Fitting a nanobody to an anti-anti-sigma factor, one variant at a time

The target is an anti-anti-sigma factor from Bacillaceae, shown here as a sequence that may be only one domain of the protein: MSIKMSDEQIGVNHTTVFVEGELDIFTIETLIEKIDRLSVTRCNVNLDGVTFIDSSGIGLLIRKVMDWKEEGRILTISDMQPVVYEVMEEMGAFIILEEVYSQ

The binder is a nanobody, a single antibody domain that reaches its target mainly through three loops called CDRs, and residues in both chains are numbered sequentially as shown: QVQLQESGGGVVGPGGSLRLACAFSGRTSILKAVAWFRQTPGEERDFVAAIELSSGSTSYGDFVEGRFTITRDNAKNTVNLQMNFLKPEDTADYYCAAGAMIGPNIIPAYWGQGTQVTVSS

Here is the predicted structure of the unmutated complex.
Amino acid sequence: MSIKMSDEQIGVNHTTVFVEGELDIFTIETLIEKIDRLSVTRCNVNLDGVTFIDSSGIGLLIRKVMDWKEEGRILTISDMQPVVYEVMEEMGAFIILEEVYSQ
Amino acid sequence: QVQLQESGGGVVGPGGSLRLACAFSGRTSILKAVAWFRQTPGEERDFVAAIELSSGSTSYGDFVEGRFTITRDNAKNTVNLQMNFLKPEDTADYYCAAGAMIGPNIIPAYWGQGTQVTVSS
Repeated sequence: MSIKMSDEQIGVNHTTVFVEGELDIFTIETLIEKIDRLSVTRCNVNLDGVTFIDSSGIGLLIRKVMDWKEEGRILTISDMQPVVYEVMEEMGAFIILEEVYSQ
Repeated sequence: QVQLQESGGGVVGPGGSLRLACAFSGRTSILKAVAWFRQTPGEERDFVAAIELSSGSTSYGDFVEGRFTITRDNAKNTVNLQMNFLKPEDTADYYCAAGAMIGPNIIPAYWGQGTQVTVSS
């Protein structure tokens, strides 16, 4: 299984990464490595092309959000297909993300 | 599982008013926020306004400048956008969106089909 990614510079230190495919234990590291190579201070991960996410994908993505916050950087997520939204809601992901961003 | 339907778009002169409505149905208990976005051809969707469903807390895009008001009708599962003092630059397709709210930012997962607002002299 693989994912496709592309990125678009929104501003000088602001990039959006577009992800297509399934985010699970087999593919999440590809996204994390992409994010780790970025030098920008703000990145948004657009999930509109993501058709499936599991607990491993959610957990590692949230961990990266928290890591960026500790580094003084901002990693956000946007746009979800309903099936992905529902899994993230069931996992309590939005409660965690709200706490991270409210600090 | 969630359906959104916009209504209330139309044509109005500068300085006029319109009231948009977004009706949401289905598994609405998973929704935390409802918002309005707008889009002109060839551009990305711009955030207009959002309301957090549990608290009633609202937020607005900078270009709104106090001219629009988002409200919720609890009895009807409807969110309204009252738009006053409309300008030609407000001409766009207006979309209702729903999903989560993280701080001032909505994370939309469900979208309506849009309603056109045209402001022309």

Every structure described here, and every change in binding, was computed rather than measured.

The first variant carried p.Ser29Arg + p.Pro108Thr, one substitution in CDR1 and one in CDR3. Swapped into the baseline, which here is the starting design, this pair was predicted to boost binding to the target, and it became the new baseline. Ser29 had no steady contact with the target, and neither did the arginine that replaced it. At position 108, the binder's proline already shared a backbone hydrogen bond with the target's Met80. Threonine kept that bond and added another, to the target's Asp79. A likely reason for the gain is that threonine brings a hydroxyl group to a polar spot where proline had nothing to offer. Still, the two substitutions came together, so the credit cannot be assigned. Elsewhere, the binder's Ile102 also picked up a contact with the target's Phe94.

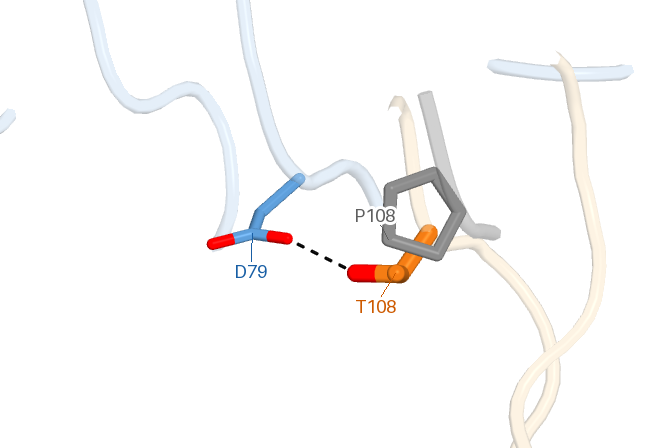
Close-up of p.Pro108Thr, with the old side chain in gray, the new one in orange and the target's Asp79 in blue. In every panel, a dashed line is a polar contact in that particular model; only those that persist from model to model count as bonds in the text.

Next came p.Ile30Thr + p.Ile107Tyr. Relative to the baseline, this pair was predicted to strongly disfavor complex formation with the target, so the baseline stayed as it was. Ile30, in CDR1, made a backbone hydrogen bond to the target's Tyr85, while its side chain lay against Tyr85, Glu86 and Glu89. Ile107, in CDR3, sat against the target's Met80, Tyr85 and Phe94. With both replaced, the model could not place the binder with any confidence, so there are no new contacts to read. One possible reason is a poorer match in size and polarity: threonine is smaller and more polar than isoleucine, and tyrosine is bulkier. Which substitution did more harm is unknown.

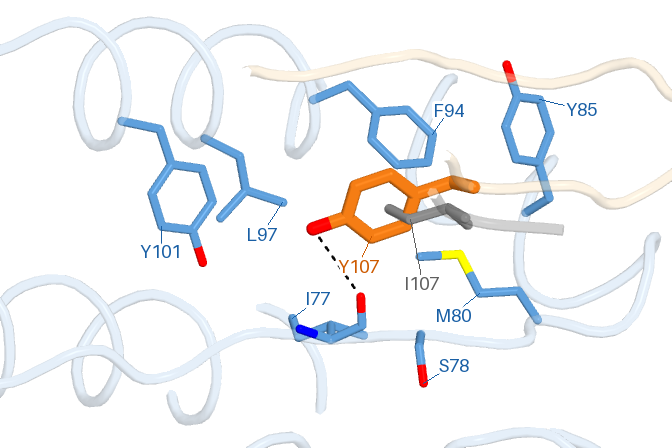
Close-up of p.Ile107Tyr, with the target's Ile77, Ser78, Met80, Tyr85, Phe94, Leu97 and Tyr101.

The next pair was p.Lys32Arg + p.Ile102Leu. Following these substitutions, the binder was predicted to bind the target more strongly, and both were carried forward. In CDR1, Lys32 formed a salt bridge with the target's Glu89 and lay against Phe94. Arginine kept both contacts and reached Ile95 as well. In CDR3, leucine held the same three neighbors that isoleucine had: the target's Phe94, Leu97 and Tyr101. Both changes preserve the character of the original residue, positive at 32 and greasy at 102, which may be why the interface accepted them. The pair also lost something, since Thr108 no longer bonded to Asp79 in this model. The improvement belongs to the two substitutions jointly.

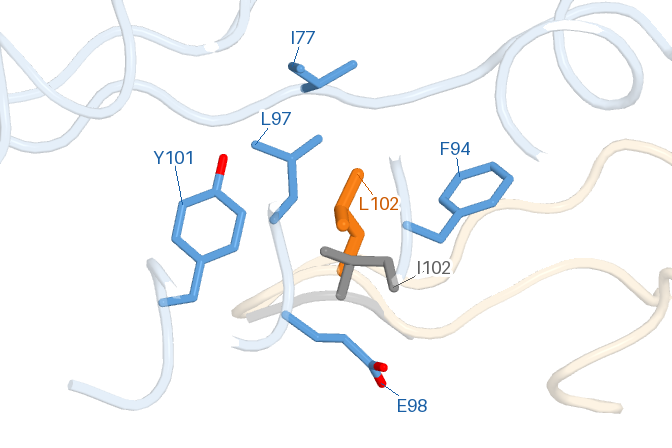
Close-up of p.Ile102Leu, with the target's Ile77, Phe94, Leu97, Glu98 and Tyr101.

Two of the smallest residues in CDR3 were then enlarged, as p.Gly99Phe + p.Ala109Tyr. If this variant is tested, it should come out far behind the baseline, which was therefore retained. Gly99 has no side chain, and its contribution was a backbone hydrogen bond to the target's Tyr85. Ala109 rested its small methyl group on that same tyrosine. No reliable arrangement of the complex emerged once the two large aromatic rings were in place. Crowding is a reasonable guess, because both rings would have to fit where very little side chain had been, but the model does not show which one was the problem.

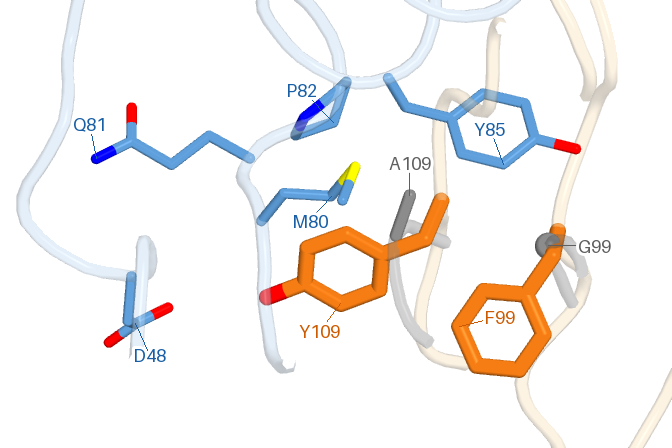
Close-up of p.Gly99Phe + p.Ala109Tyr laid onto the earlier design's pose, with the target's Asp48, Met80, Gln81, Pro82 and Tyr85.

In the next variant, p.Ile30His + p.Pro104Trp paired a CDR1 substitution with one in CDR3. Swapped into the baseline, the pair was predicted to impair binding to the target, and it was not kept. Histidine at 30 preserved the backbone hydrogen bond to the target's Tyr85, but its side chain touched only Glu89, giving up Tyr85 and Glu86. Tryptophan at 104 did the opposite and gained surface: proline had met only the target's Thr76, whereas tryptophan also reached Arg42 and Ile74. More contact did not translate into a better prediction. The loss of greasy packing at position 30 may have contributed, though the pairing leaves that open.

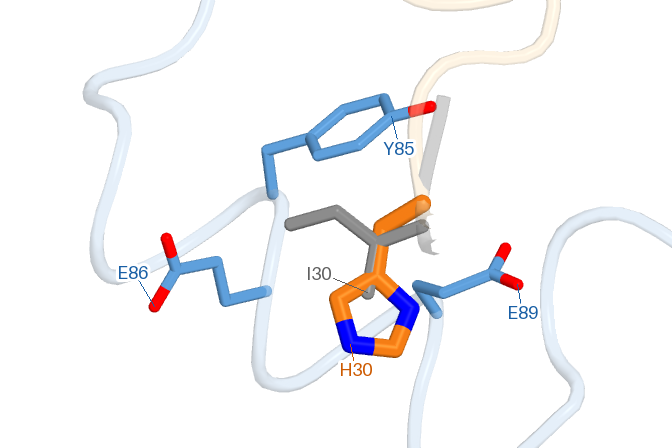
Close-up of p.Ile30His, with the target's Tyr85, Glu86 and Glu89.

Another CDR3 pair followed, p.Ile107Val + p.Tyr110Ser. Relative to the baseline, it was predicted to disfavor complex formation with the target, and the baseline was unchanged. Valine, one carbon shorter than isoleucine, still sat against the target's Ser78, Met80 and Tyr85, and it met Phe94 too. The larger change was at 110. There, the binder's tyrosine had lain against the target's Pro82 and Tyr85 and made a hydrogen bond to Glu86, while serine held no steady contact at all. Losing the aromatic ring is the more obvious explanation, but the variant does not separate the two substitutions. Arg32 also moved its salt bridge from Glu89 to Glu98.

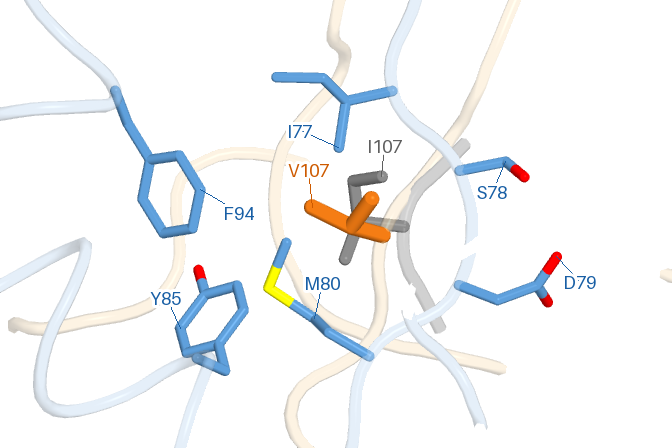
Close-up of p.Ile107Val, with the target's Ile77, Ser78, Asp79, Met80, Tyr85 and Phe94.

A single substitution in CDR1 came next: p.Leu31Ile. Following it, the binder was predicted to bind the target about as strongly as before, and the baseline was left alone. Leu31 only grazed the target's Tyr85, and isoleucine did the same. The two side chains are equally greasy and contain the same atoms, differing only in where they branch. At a position with so little contact, that similarity probably explains the flat result. Nearby, Ile30 lost its contact with Glu86, with no visible effect on the outcome.

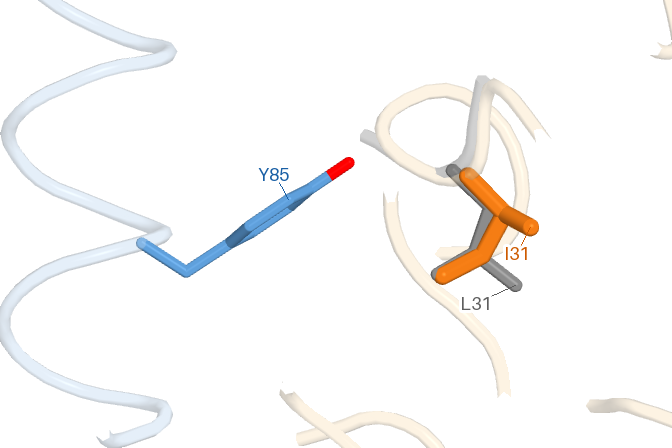
Close-up of p.Leu31Ile, with the target's Tyr85.

The following variant placed two serines side by side in CDR3, p.Gly99Ser + p.Ala100Ser. If tested, it should come out far behind the baseline, so neither serine was adopted. Gly99 supplied its backbone hydrogen bond to the target's Tyr85, and Ala100 sat against Tyr85 and Phe94. With both changed, the predicted complex was too uncertain to interpret. Serine is small, so bulk alone is a less convincing explanation here than it was for the aromatic pair. Adding polar hydroxyls beside two aromatic target residues may be part of the trouble, but this variant cannot say which serine mattered.

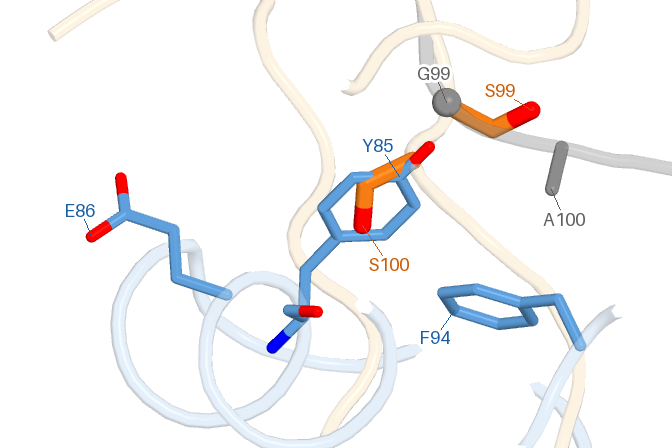
Close-up of p.Gly99Ser + p.Ala100Ser laid onto the earlier design's pose, with the target's Tyr85, Glu86 and Phe94.

Then came p.Arg27Lys + p.Tyr110Gln. Swapped into the baseline, this pair was predicted to greatly impair binding to the target, and the earlier design remained the baseline. Arg27, in CDR1, had merely brushed the target's Glu86 and Glu90. Lysine formed a clear salt bridge with Glu86, and Arg32 gained one with Glu98. Those additions did not rescue the design. At 110, glutamine lost every steady contact that tyrosine had made with Pro82, Tyr85 and Glu86. Glutamine is polar, as part of tyrosine is, but it has no ring to lay against the target, and that may be what counted.

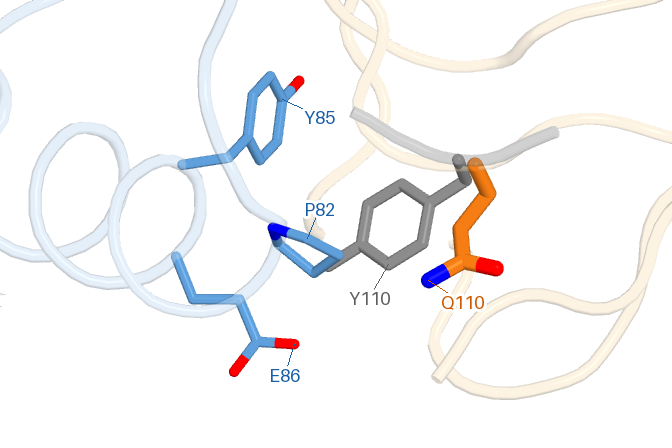
Close-up of p.Tyr110Gln, with the target's Pro82, Tyr85 and Glu86.

Position 104 in CDR3 was revisited on its own, with p.Pro104Asp. Relative to the baseline, this substitution was predicted to favor complex formation with the target, and it was carried forward. The contacts give only a partial account. Proline had rested on the target's Thr76, and aspartate made no steady contact of its own. Around it, however, Arg32 added a salt bridge with Glu98, and Leu102 gained Thr76 and Ile77 while giving up Phe94. The target's basic Arg42 lies in this area, so a negative charge may be welcome, although no salt bridge was modelled between them.

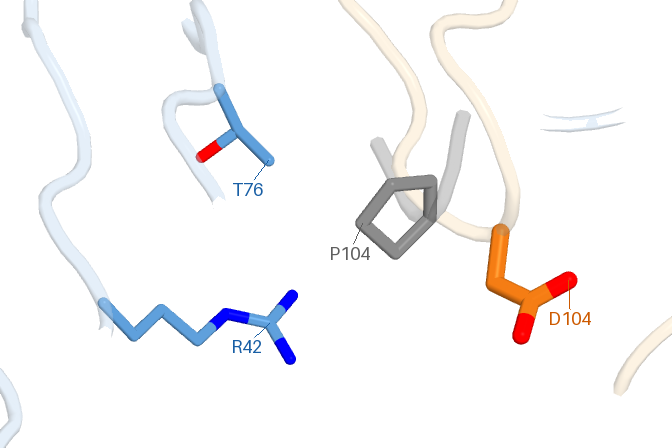
Close-up of p.Pro104Asp, with the target's Arg42 and Thr76.

With that design as the baseline, the next variant combined p.Ile107Thr + p.Ala109Met. Following these substitutions, the binder was predicted to bind the target far more weakly, so both were dropped. Ile107 had been resting on the target's Ile77, Met80 and Phe94, a distinctly greasy group, and Ala109 on Tyr85. The variant gave no trustworthy pose. Threonine is more polar than isoleucine and suits such neighbors less well, while methionine is much larger than alanine. Either mismatch could be responsible, or both.

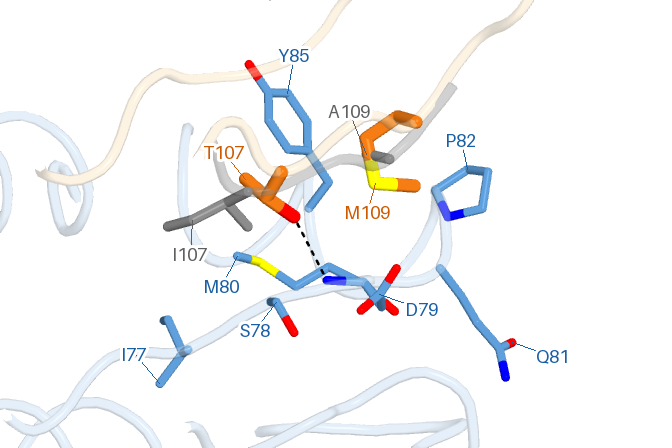
Close-up of p.Ile107Thr + p.Ala109Met, with the target's Ile77, Ser78, Asp79, Met80, Gln81, Pro82 and Tyr85.

The next pair was p.Leu31Met + p.Tyr110Val. If tested, it should come out far behind the baseline, which was kept. Methionine at 31 made a fuller contact with the target's Tyr85 than leucine had. Valine at 110 went the other way, only skimming Pro82 and losing both Tyr85 and the hydrogen bond to Glu86. Valine is greasy but small, and it has no hydroxyl, so it cannot replace either half of what tyrosine did. That is the likelier source of the loss, although the methionine was never tried alone.

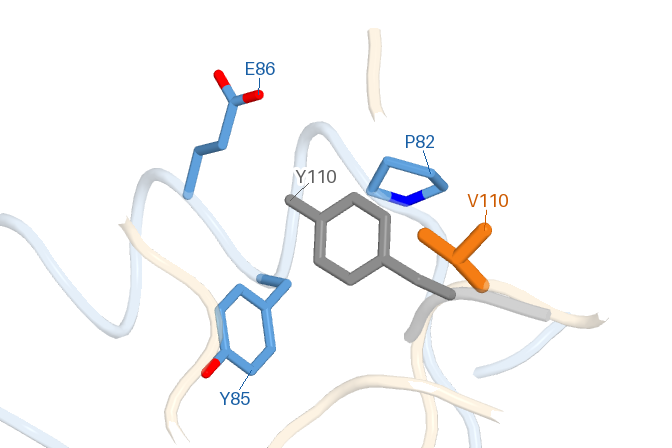
Close-up of p.Tyr110Val, with the target's Pro82, Tyr85 and Glu86.

Valine at 107 returned in p.Ile107Val + p.Tyr110Gly. Swapped into the baseline, the pair was predicted to severely impair binding to the target, and it went no further. Valine kept the target's Met80 and Phe94 but lost Ile77. Glycine, having no side chain, left nothing steady at 110, so the contacts with Pro82, Tyr85 and Glu86 all disappeared. Leu102 also let go of Thr76 and Ile77. The missing tyrosine side chain probably weighed heavily, though the smaller residue at 107 may have added to the damage.

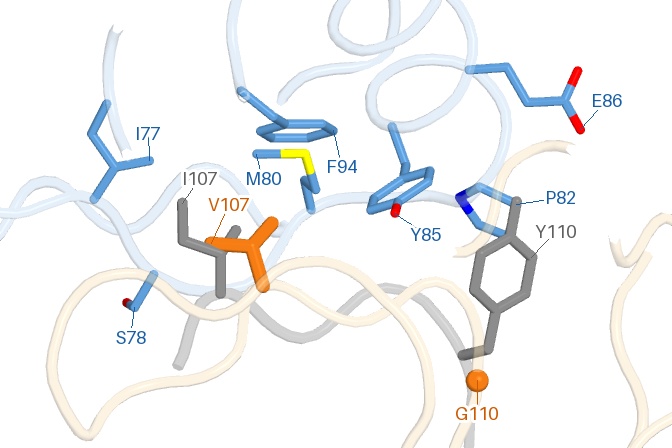
Close-up of p.Ile107Val + p.Tyr110Gly, with the target's Ile77, Ser78, Met80, Pro82, Tyr85, Glu86 and Phe94.

Two greasy replacements were then combined as p.Ala100Val + p.Tyr110Leu. Relative to the baseline, they were predicted to strongly disfavor complex formation with the target, and the baseline did not move. Ala100 had contacts with the target's Tyr85 and Phe94, and Tyr110 had its usual set with Pro82, Tyr85 and Glu86. The model offered no dependable pose for the replacements. Leucine is sizeable and greasy, but it lacks an aromatic ring and a hydroxyl, which may matter here. Valine is bulkier than alanine and could also have interfered.

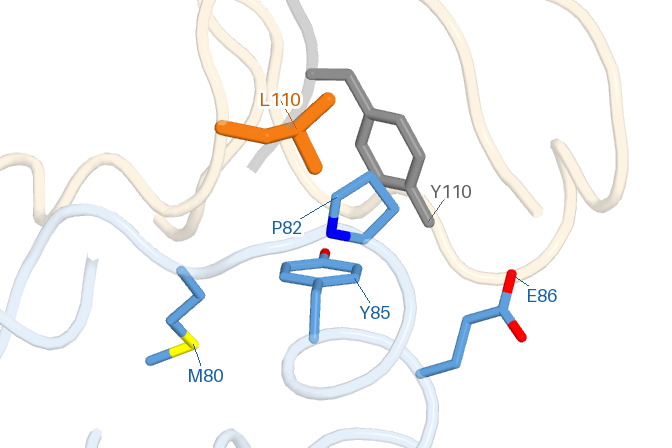
Close-up of p.Tyr110Leu, with the target's Met80, Pro82, Tyr85 and Glu86.

The substitution p.Ala100Ser was then tried alone. Following it, the binder was predicted to bind the target more weakly, so alanine was retained. This variant isolates position 100. Serine still touched the target's Phe94 but lost Tyr85, and the surroundings shifted too: Arg32 lost its salt bridge with Glu98, and Leu102 lost Thr76 and Ile77 while gaining Glu98. Serine is nearly the same size as alanine, so the added polarity next to aromatic residues is a plausible cause.

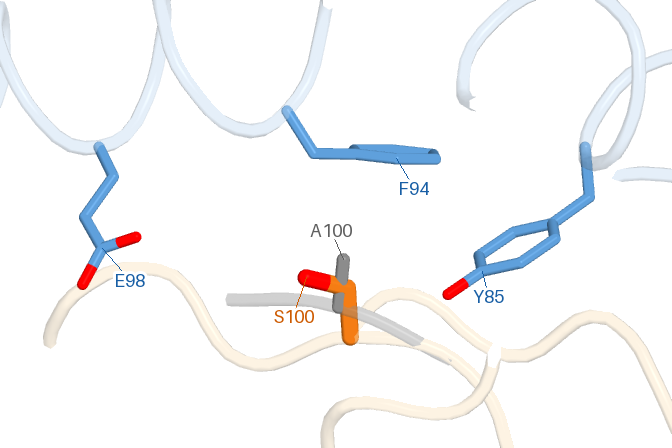
Close-up of p.Ala100Ser, with the target's Tyr85, Phe94 and Glu98.

A charged residue entered CDR1 with p.Ile30Arg + p.Met101Asn. If tested, this variant should come out far behind the baseline, and the baseline stood. On paper, an arginine facing the target's glutamates looks attractive. In the model, it kept the backbone hydrogen bond to Tyr85 and lay against Glu89, but it formed no salt bridge and its side chain lost Tyr85. Met101 had only light contact with Leu97 and Glu98, and asparagine barely met Glu98. Giving up greasy surface at both positions may explain the drop, with the shares unknown.

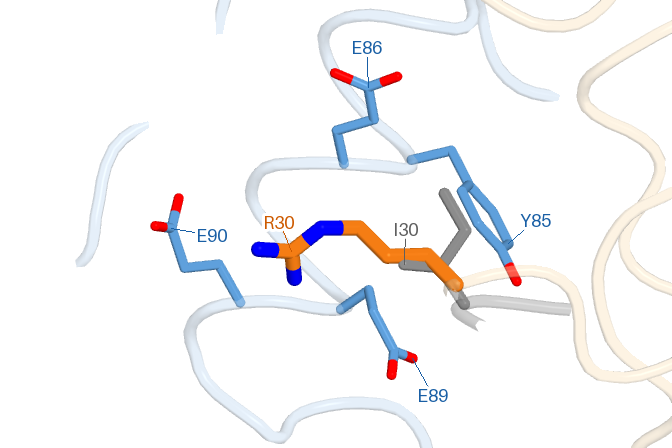
Close-up of p.Ile30Arg, with the target's Tyr85, Glu86, Glu89 and Glu90.

Gly99 and Ala109 changed together once more, as p.Gly99Glu + p.Ala109Ile. Swapped into the baseline, the pair was predicted to greatly impair binding to the target, and it was set aside. Both original residues met the target's Tyr85, glycine through its backbone and alanine through its methyl group. Again, the replacements yielded no confident placement. Glutamate brings a negative charge toward a target surface already rich in glutamates, so repulsion is possible, and isoleucine is larger than alanine. The two effects cannot be separated.

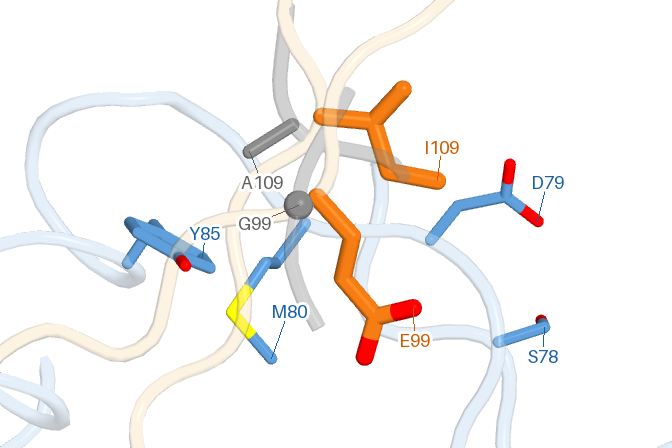
Close-up of p.Gly99Glu + p.Ala109Ile laid onto the earlier design's pose, with the target's Ser78, Asp79, Met80 and Tyr85.

Position 110 was next changed by itself, with p.Tyr110Ile. Relative to the baseline, this substitution was predicted to strongly disfavor complex formation with the target, so tyrosine stayed. Here, no partner substitution clouds the reading. Isoleucine still rested on the target's Pro82, but contact with Tyr85 and the hydrogen bond to Glu86 were gone. Greasy bulk alone was evidently not enough in the prediction, which suggests that the ring, the hydroxyl or both are needed.

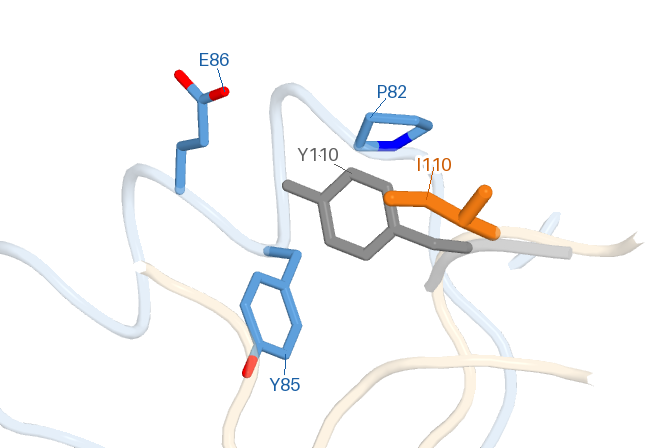
Close-up of p.Tyr110Ile, with the target's Pro82, Tyr85 and Glu86.

The next variant, p.Arg32Lys + p.Asn105Leu, put the original lysine back in CDR1 and changed a polar CDR3 residue. Following these substitutions, the binder was predicted to bind the target far more weakly, and neither was accepted. Arg32 had bridged both Glu89 and Glu98 and lain against Phe94. Lysine kept only the bridge to Glu89. Leucine at 105 still touched Thr76, as asparagine had. The reduced reach of lysine across the acidic patch is one likely factor, but exchanging a polar residue for a greasy one at 105 may be another.

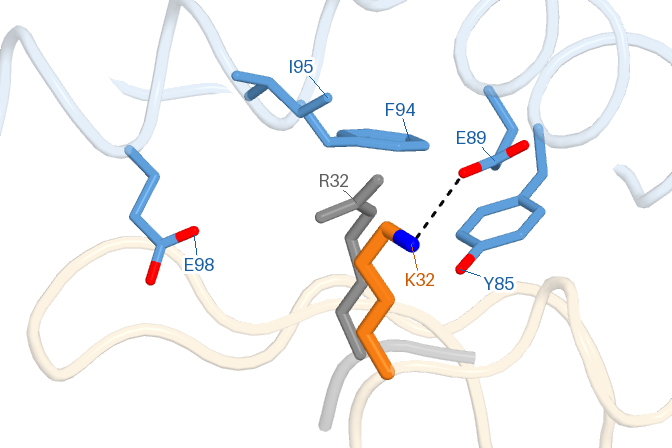
Close-up of p.Arg32Lys, with the target's Tyr85, Glu89, Phe94, Ile95 and Glu98.

The best design overall was therefore the one reached with p.Pro104Asp. It differs from the starting nanobody by p.Ser29Arg + p.Lys32Arg + p.Ile102Leu + p.Pro104Asp + p.Pro108Thr, and it was predicted to bind far better than the start: QVQLQESGGGVVGPGGSLRLACAFSGRTRILRAVAWFRQTPGEERDFVAAIELSSGSTSYGDFVEGRFTITRDNAKNTVNLQMNFLKPEDTADYYCAAGAMLGDNIITAYWGQGTQVTVSS

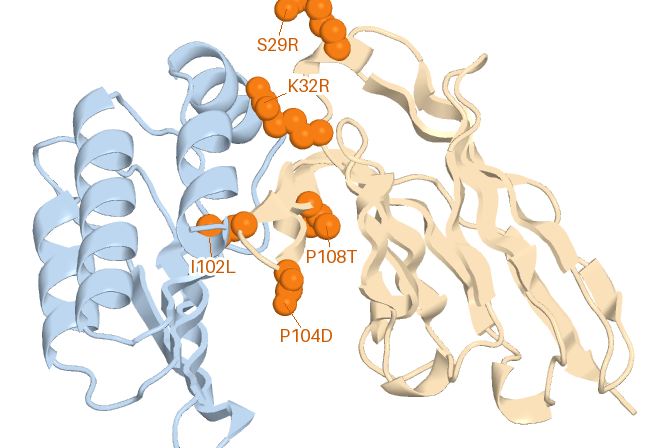
The whole final complex, with the target in pale blue, the binder in pale orange and the side chains that differ from the start shown as orange spheres.

Taken together, the predictions favor a binder built around the target's Tyr85, with greasy contacts on one side and positive charge for the nearby glutamates. The clearest requirement is tyrosine at 110. Serine, glutamine, valine, glycine, leucine and isoleucine all accompanied losses there, and isoleucine did so alone. Alanine at 100 is also supported by a single substitution, since even serine was predicted to be worse.

Glycine at 99 and alanine at 109 look like places to stay small. Every replacement tried there came with a large predicted loss, but always beside another change, so the case is strong without being proven. Position 107 seems to want a greasy side chain that suits Ile77, Met80 and Phe94. Isoleucine was never bettered, although valine, threonine and tyrosine were each tested only in pairs. The same caution applies at 30, where isoleucine outlasted threonine, histidine and arginine.

Arginine at 32 is favored for reaching Glu89 and Glu98, and leucine at 102 for its greasy neighbors, though both arrived together. Aspartate at 104 earned its place alone, even without a steady contact. Threonine at 108 can add a hydrogen bond to Asp79, but its benefit was not separated from that of Arg29, which touched nothing steadily. Position 31 appears tolerant of a close relative such as isoleucine.

What the predictions advise against is extra bulk at 99 or 109, polar groups beside the aromatic residues at 100, and the loss of the tyrosine ring at 110. They also caution against counting contacts: a new salt bridge or a wider surface did not make up for losing a residue that already suited its place.